# A nanobody against a CUB domain of human CUB and sushi domain-containing protein 1

Target sequence: CGGTLSTLGGVILSPGFPGSYPNNLDCTWRISLPIGYGAHIQFLNFSTEANHDFLEIQNGPYHTSPMIGQFSGTDLPAALLSTTHETLIHFYSDHSQNRQGFKLAYQAY

Starting nanobody: QLQLVESGGGLVQAGGSMRLSCAASRNVGDDVVGWHRQAPGKQRELVAKIHGDEPIYADSVKGRFTISRDNTKNTVYLQMNSLKVEDTAVYYCAAIDLSRQELYWGQGTQVTVSS

The predicted pose of the binder on its target:
């Protein structure tokens, strides 16, 4: 699960969406756009096991890049801007209860 | 809410010039504003954007297109010179409200470059 996306817009889904995501996930997506672009990220669906399963978004290509969001639970996150041409999206789940997961859309700007 | 309305599109001969305008419903001087285009069967791509006084252009339009704005009129412009058939697309105005993290689009204006 995970991968690199270089299209100027796209959708990222948790594994199994719209069904439940598997246990013990560690998925990384990298949005890699040409220099000069950023990414606008909107959440269309979001439901994870609170405080166990997390979606993290970083403004840059590395786990050490500035984190711009960390989300868990069932509240739909607000839209985010990544201001650099690379954005890291990381989803991890433990062995416990699973939910529908997430659907997010991004648009290069 | 921010509304964007494009105008100035139409038919032009290759080698010609055209100026697009984008009227905003509020001052966009603090926003990232710009132009994207979408040709049939292609993704919407950046043409030019500006934040403050720093413009960024797609490589395919550098030296031919100029973005500018008039904050007293809440208007963003795209001056297109030396037009090529491959510039044919729907051109969309975009604005990014950085404080609210919101992206706004206009409805688009068609530019058709004939040989």
């Amino acid at each position: 699960c995970g991968g690199t996306l270089s299209t100027l817009g796209g959708v990222i889904l948790s594994p199994g969406f719209p069904g439940s995501y598997p246990n013990n996930l560690d998925c990384t997506w990298r949005i890699s756009l040409p220099i000069g672009y950023g990414a606008h990220i909107q959440f269309l669906n979001f439901s994870t096991e609170a405080n166990h399963d997390f979606l993290e978004i970083q403004n840059g290509p590395y786990h050490t890049s500035p984190m711009i969001g960390q989300f868990s639970g069932t509240d739909l996150p607000a839209a985010l801007l990544s201001t650099t041409h690379e954005t890291l999206i990381h989803f991890y789940s433990d062995h416990s209860q699973n939910r529908q997961g997430f659907k997010l859309a991004y648009q290069a700007y | 809410q921010l509304q964007l309305v494009e105008s100035g599109g139409g038919l032009v001969q290759a080698g010609g010039s055209m100026r697009l305008s984008c009227a905003a419903s509020r001052n966009v001087g603090d926003d990232v504003v710009g132009w994207h285009r979408q040709a049939p069967g292609k993704q919407r791509e950046l043409v030019a954007k500006i934040h403050g006084d720093e413009p960024i252009y797609a490589d395919s339009v550098k030296g031919r297109f100029t973005i500018s704005r008039d904050n007293t009129k809440n208007t963003v412009y795209l001056q297109m010179n030396s037009l090529k058939v491959e510039d044919t697309a729907v051109y969309y105005c975009a604005a990014i409200d950085l404080s609210r993290q919101e992206l706004y689009w206009g409805q688009g204006t068609q530019v058709t470059v004939s040989s």

The site combines target strand residues H40, L80, L81, Q107 and Y109 with loop residues T7, L8, G36 and Y37. The nanobody meets it with CDR2, CDR3 and several framework residues. Numbering is sequential along each chain, not by an antibody scheme, and residues belong to the binder unless marked as the target's.

All structures and outcomes here come from computation, not measurement. Each design is made from and compared with the template, the best sequence so far.

## 1. What do K49V, I56Q and I96W do together?

Result: Predicted affinity decreases sharply, and the starting sequence remains the template. There, K49 in CDR2 hydrogen-bonds to the backbone of target G36 and Y109, I56 rests against target G36, and I96 in CDR3 packs against target L81 and Y109. Valine cannot make lysine's side-chain bonds, and tryptophan may be too bulky. The new design has no reliable pose, however, so no single change can be blamed.

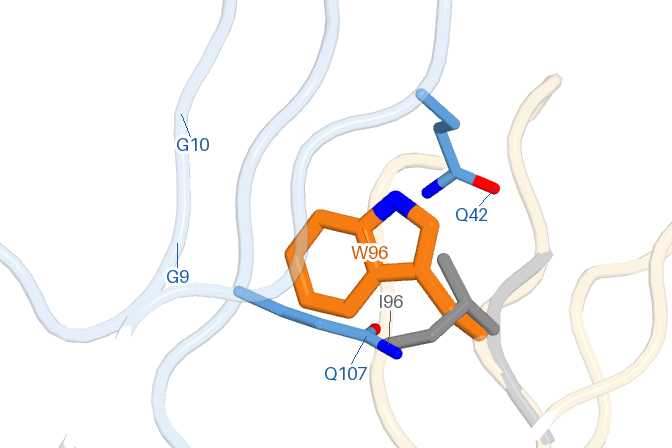
I96W near target G9, G10, Q42 and Q107, with the template overlaid on the new pose (old side chain gray, new orange, target residues blue). Only one of the repeated predictions is pictured each time, with dashes for its possible hydrogen bonds; only those that persist from model to model count as bonds in the text.

## 2. How does L98M in CDR3 fare?

Result: Predicted affinity is essentially unchanged, so L98 stays. Leucine only grazes target L81, whereas the longer, more flexible methionine settles against it. A closer contact does not necessarily make a better design.

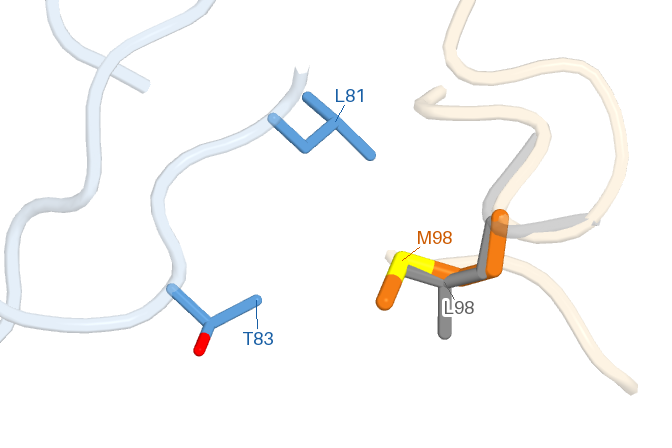
L98M beside target L81 and T83.

## 3. What follows from Q101N in CDR3?

Result: Predicted affinity increases, and this design becomes the template. Asparagine, one methylene shorter, keeps the backbone hydrogen bond to target H40 and the packing against target L81. It gives up glutamine's contact with target L80 and its hydrogen bond to the backbone of target L81. These losses do not explain the gain.

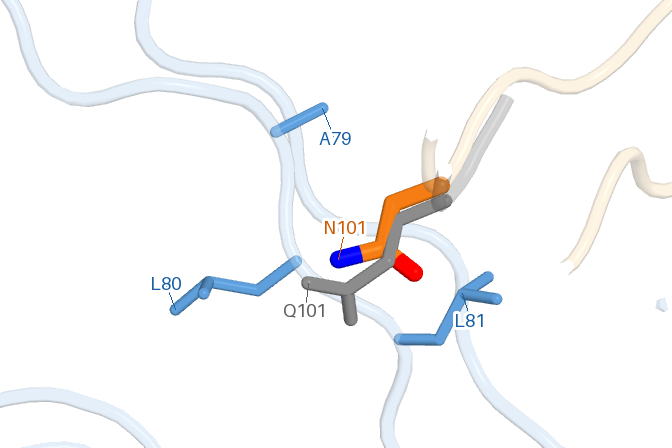
Q101N with target A79, L80 and L81.

## 4. What happens with L98V, N101F and L103F?

Result: There is a large decrease in predicted affinity, and the template stands. Before the changes, L98 brushes target L81, N101 contacts target H40 and L81, and L103 lies against target H40 and Q107. Two aromatic rings may crowd this patch, but the design cannot be placed confidently enough to tell.

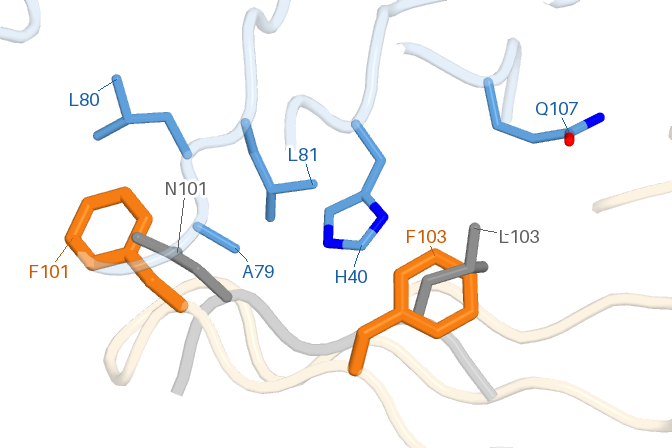
N101F and L103F among target H40, A79, L80, L81 and Q107.

## 5. How do K49W, E102L and L103H compare with the template?

Result: Predicted affinity decreases steeply, and none of the changes is kept. E102 has only a glancing contact with target H40, so the other replacements are likelier causes. Tryptophan removes the amine that bonds to the target backbone, and histidine puts a polar ring where L103 packs. With no dependable pose, this remains an inference.

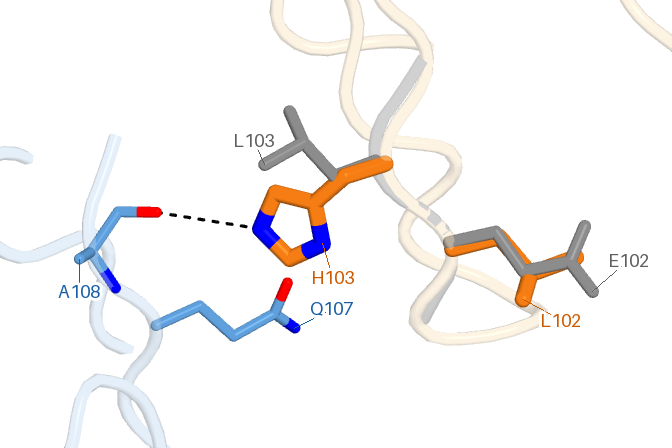
L103H and E102L near target Q107 and A108, with the template overlaid on the new pose.

## 6. What is the effect of K49Y, I96W and L103S?

Result: The combination greatly decreases predicted affinity and is set aside. It alters K49's hydrogen-bonding group, I96's fit against target L81 and Y109, and L103's fit against target H40 and Q107 all at once. The modelled placement is uncertain, and the three effects cannot be separated.

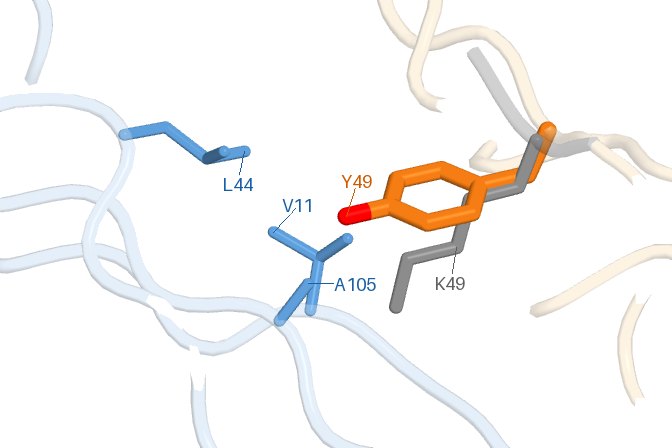
K49Y near target V11, L44 and A105, with the template overlaid on the new pose.

## 7. What does V32I in CDR1 do?

Result: The change increases predicted affinity and joins N101 in the template. Valine has no consistent contact with the target, while isoleucine, one carbon larger, just reaches target Y109. It may extend the nonpolar surface around a tyrosine already met by H36 and I96, although so light a contact is a tentative explanation.

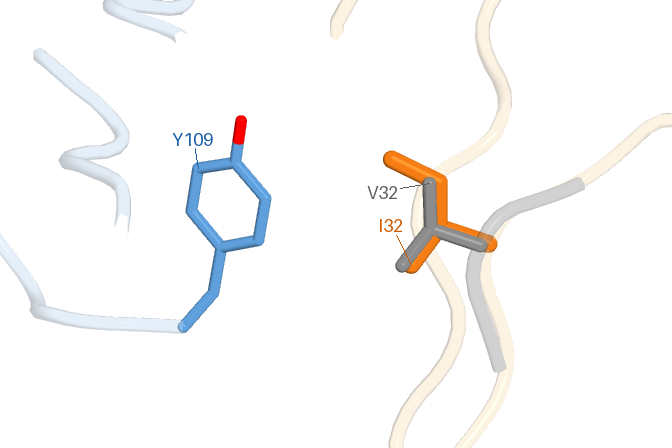
V32I next to target Y109.

## 8. How does the design respond to N101H?

Result: Predicted affinity holds about level, and N101 stays. In this template, asparagine has a backbone hydrogen bond to target H40, bonds to the backbone of target A79 and packs against target L81. Histidine preserves these interactions and adds contact with target L80, without evident benefit.

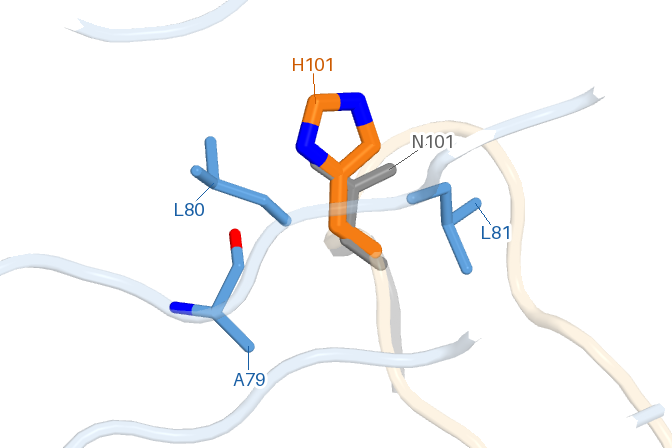
N101H beside target A79, L80 and L81.

## 9. What comes of K49L, N101T and L103T?

Result: A large decrease in predicted affinity leaves the template as it is. K49 here both packs against target Y109 and bonds to the backbone of target G36 and Y109, and a leucine side chain cannot supply those bonds. Threonine at 103 may fall short of target H40 and Q107. No trustworthy pose emerges, so the share of each change, including N101T, is unknown.

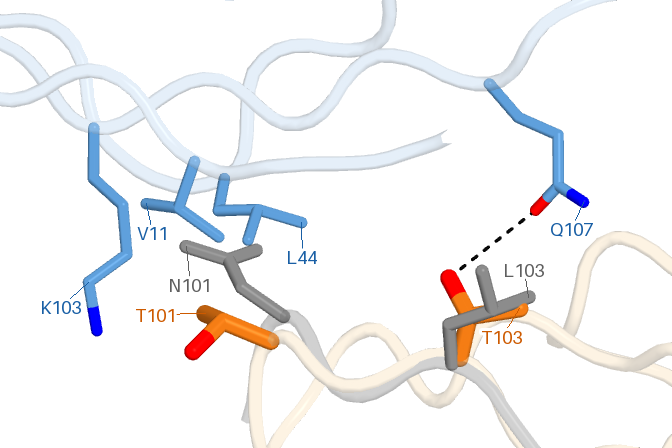
N101T and L103T near target V11, L44, K103 and Q107, with the template overlaid on the new pose.

## 10. What does N101Q do with I32 in place?

Result: Predicted affinity barely moves, and the template keeps N101. Glutamine trades the hydrogen bond to the backbone of target A79 for one to that of target L81 and regains contact with target L80. L103 also picks up target Y109. The advantage of asparagine in design 3 does not reappear, so it may depend on the surrounding sequence.

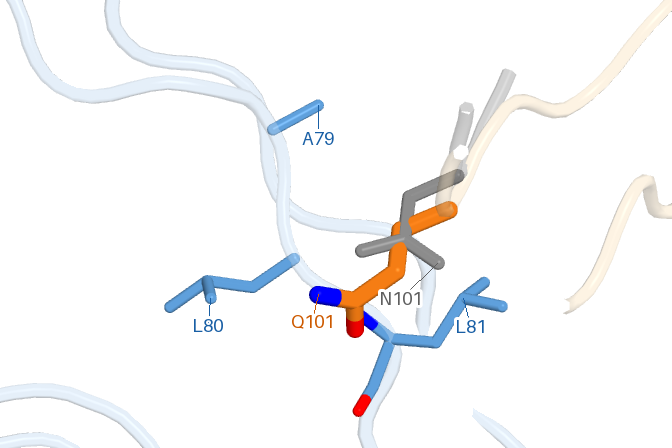
N101Q with target A79, L80 and L81.

## 11. How does L103Q fare?

Result: Predicted affinity decreases sharply, so L103 is retained. Leucine packs against target H40 and Q107, whereas the glutamine design has no convincing pose. Although both target residues are polar, their ring face and methylene groups can support nonpolar packing, which probably suits leucine better than an amide. Replacing L103 could therefore contribute to the losses in designs 4, 5, 6 and 9, though their other changes may matter too.

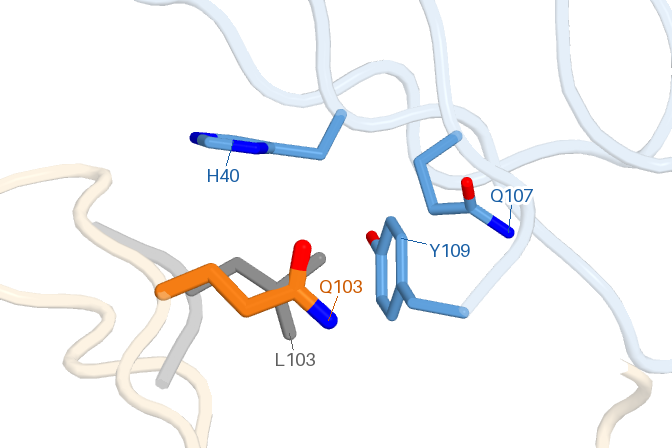
L103Q among target H40, Q107 and Y109.

## 12. What do G52D, I56F and E102A do together?

Result: Predicted affinity increases slightly, and all three changes enter the template. I56 by now only skims target G36, while F56 packs against it, plausibly because glycine leaves its backbone open to a flat ring. Position 52 has no stable target contact before or after, and position 102 stays in faint contact with target H40. The ring offers the most visible explanation, but no design isolates it.

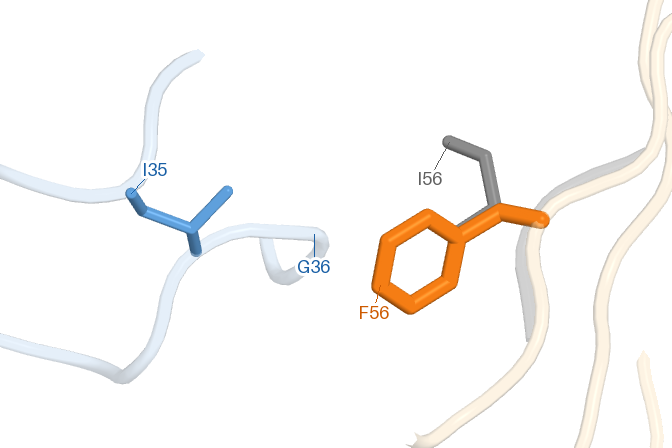
I56F beside target I35 and G36.

## 13. What happens with N101L?

Result: This change decreases predicted affinity and is dropped. The backbone hydrogen bond to target H40 survives, while packing shifts from target L80 and L81 to target A79 and L81. Elsewhere, I32 settles against target Y109. These small shifts do not clearly account for the loss.

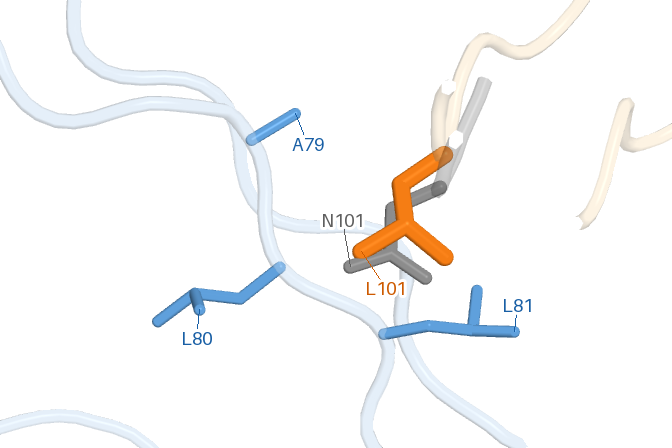
N101L near target A79, L80 and L81.

## 14. What happens with N101I?

Result: Predicted affinity stays about the same, and N101 remains. Isoleucine keeps the backbone bond to target H40 and packs against target A79, L80 and L81. I32 and L46 also gain packing against target Y109, and I96 against target H40, with no net benefit. Since isoleucine is tolerated, nonpolar character alone cannot explain the leucine result, and shape may matter.

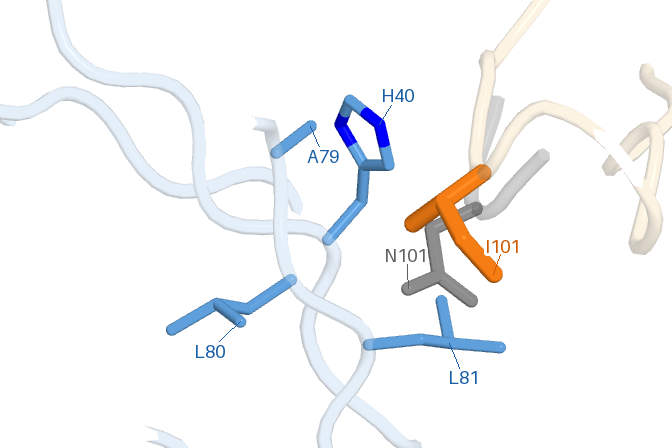
N101I among target H40, A79, L80 and L81.

## What this target wants from a binder

Design 12 is the best overall. It carries V32I, G52D, I56F, Q101N and E102A, with a confidently modelled interface and a large increase in predicted affinity over the start.

Final sequence: QLQLVESGGGLVQAGGSMRLSCAASRNVGDDIVGWHRQAPGKQRELVAKIHDDEPFYADSVKGRFTISRDNTKNTVYLQMNSLKVEDTAVYYCAAIDLSRNALYWGQGTQVTVSS

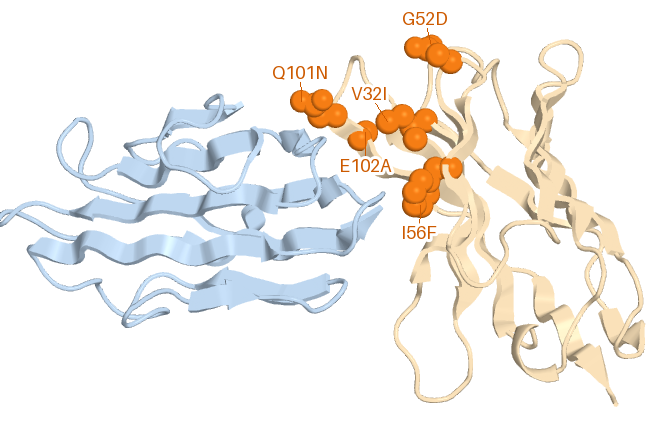
The final complex, with the target pale blue, the binder pale orange and side chains that differ from the start as orange spheres.

The predictions most clearly favor leucine at 103, against target H40 and Q107. They also support keeping lysine at 49, to bond to the backbone of target G36 and Y109, and aliphatic I96 against target L81 and Y109, although these two are only ever changed in combinations. Isoleucine is favored over valine at 32, and an aromatic ring at 56 may help over target G36.

Position 101 bonds to target H40 through its backbone, which may explain its tolerance: histidine, glutamine and isoleucine can each roughly match asparagine. The framework completes the modelled interface, with H36 on target Y109, Q43 on target L8, L46 on target Y37 and W105 on target Q107, but no alternatives are tested there.

The predictions disfavor glutamine at 103, leucine at 101, and replacing several of the main contact residues at once, especially when K49, I96 or L103 is among them.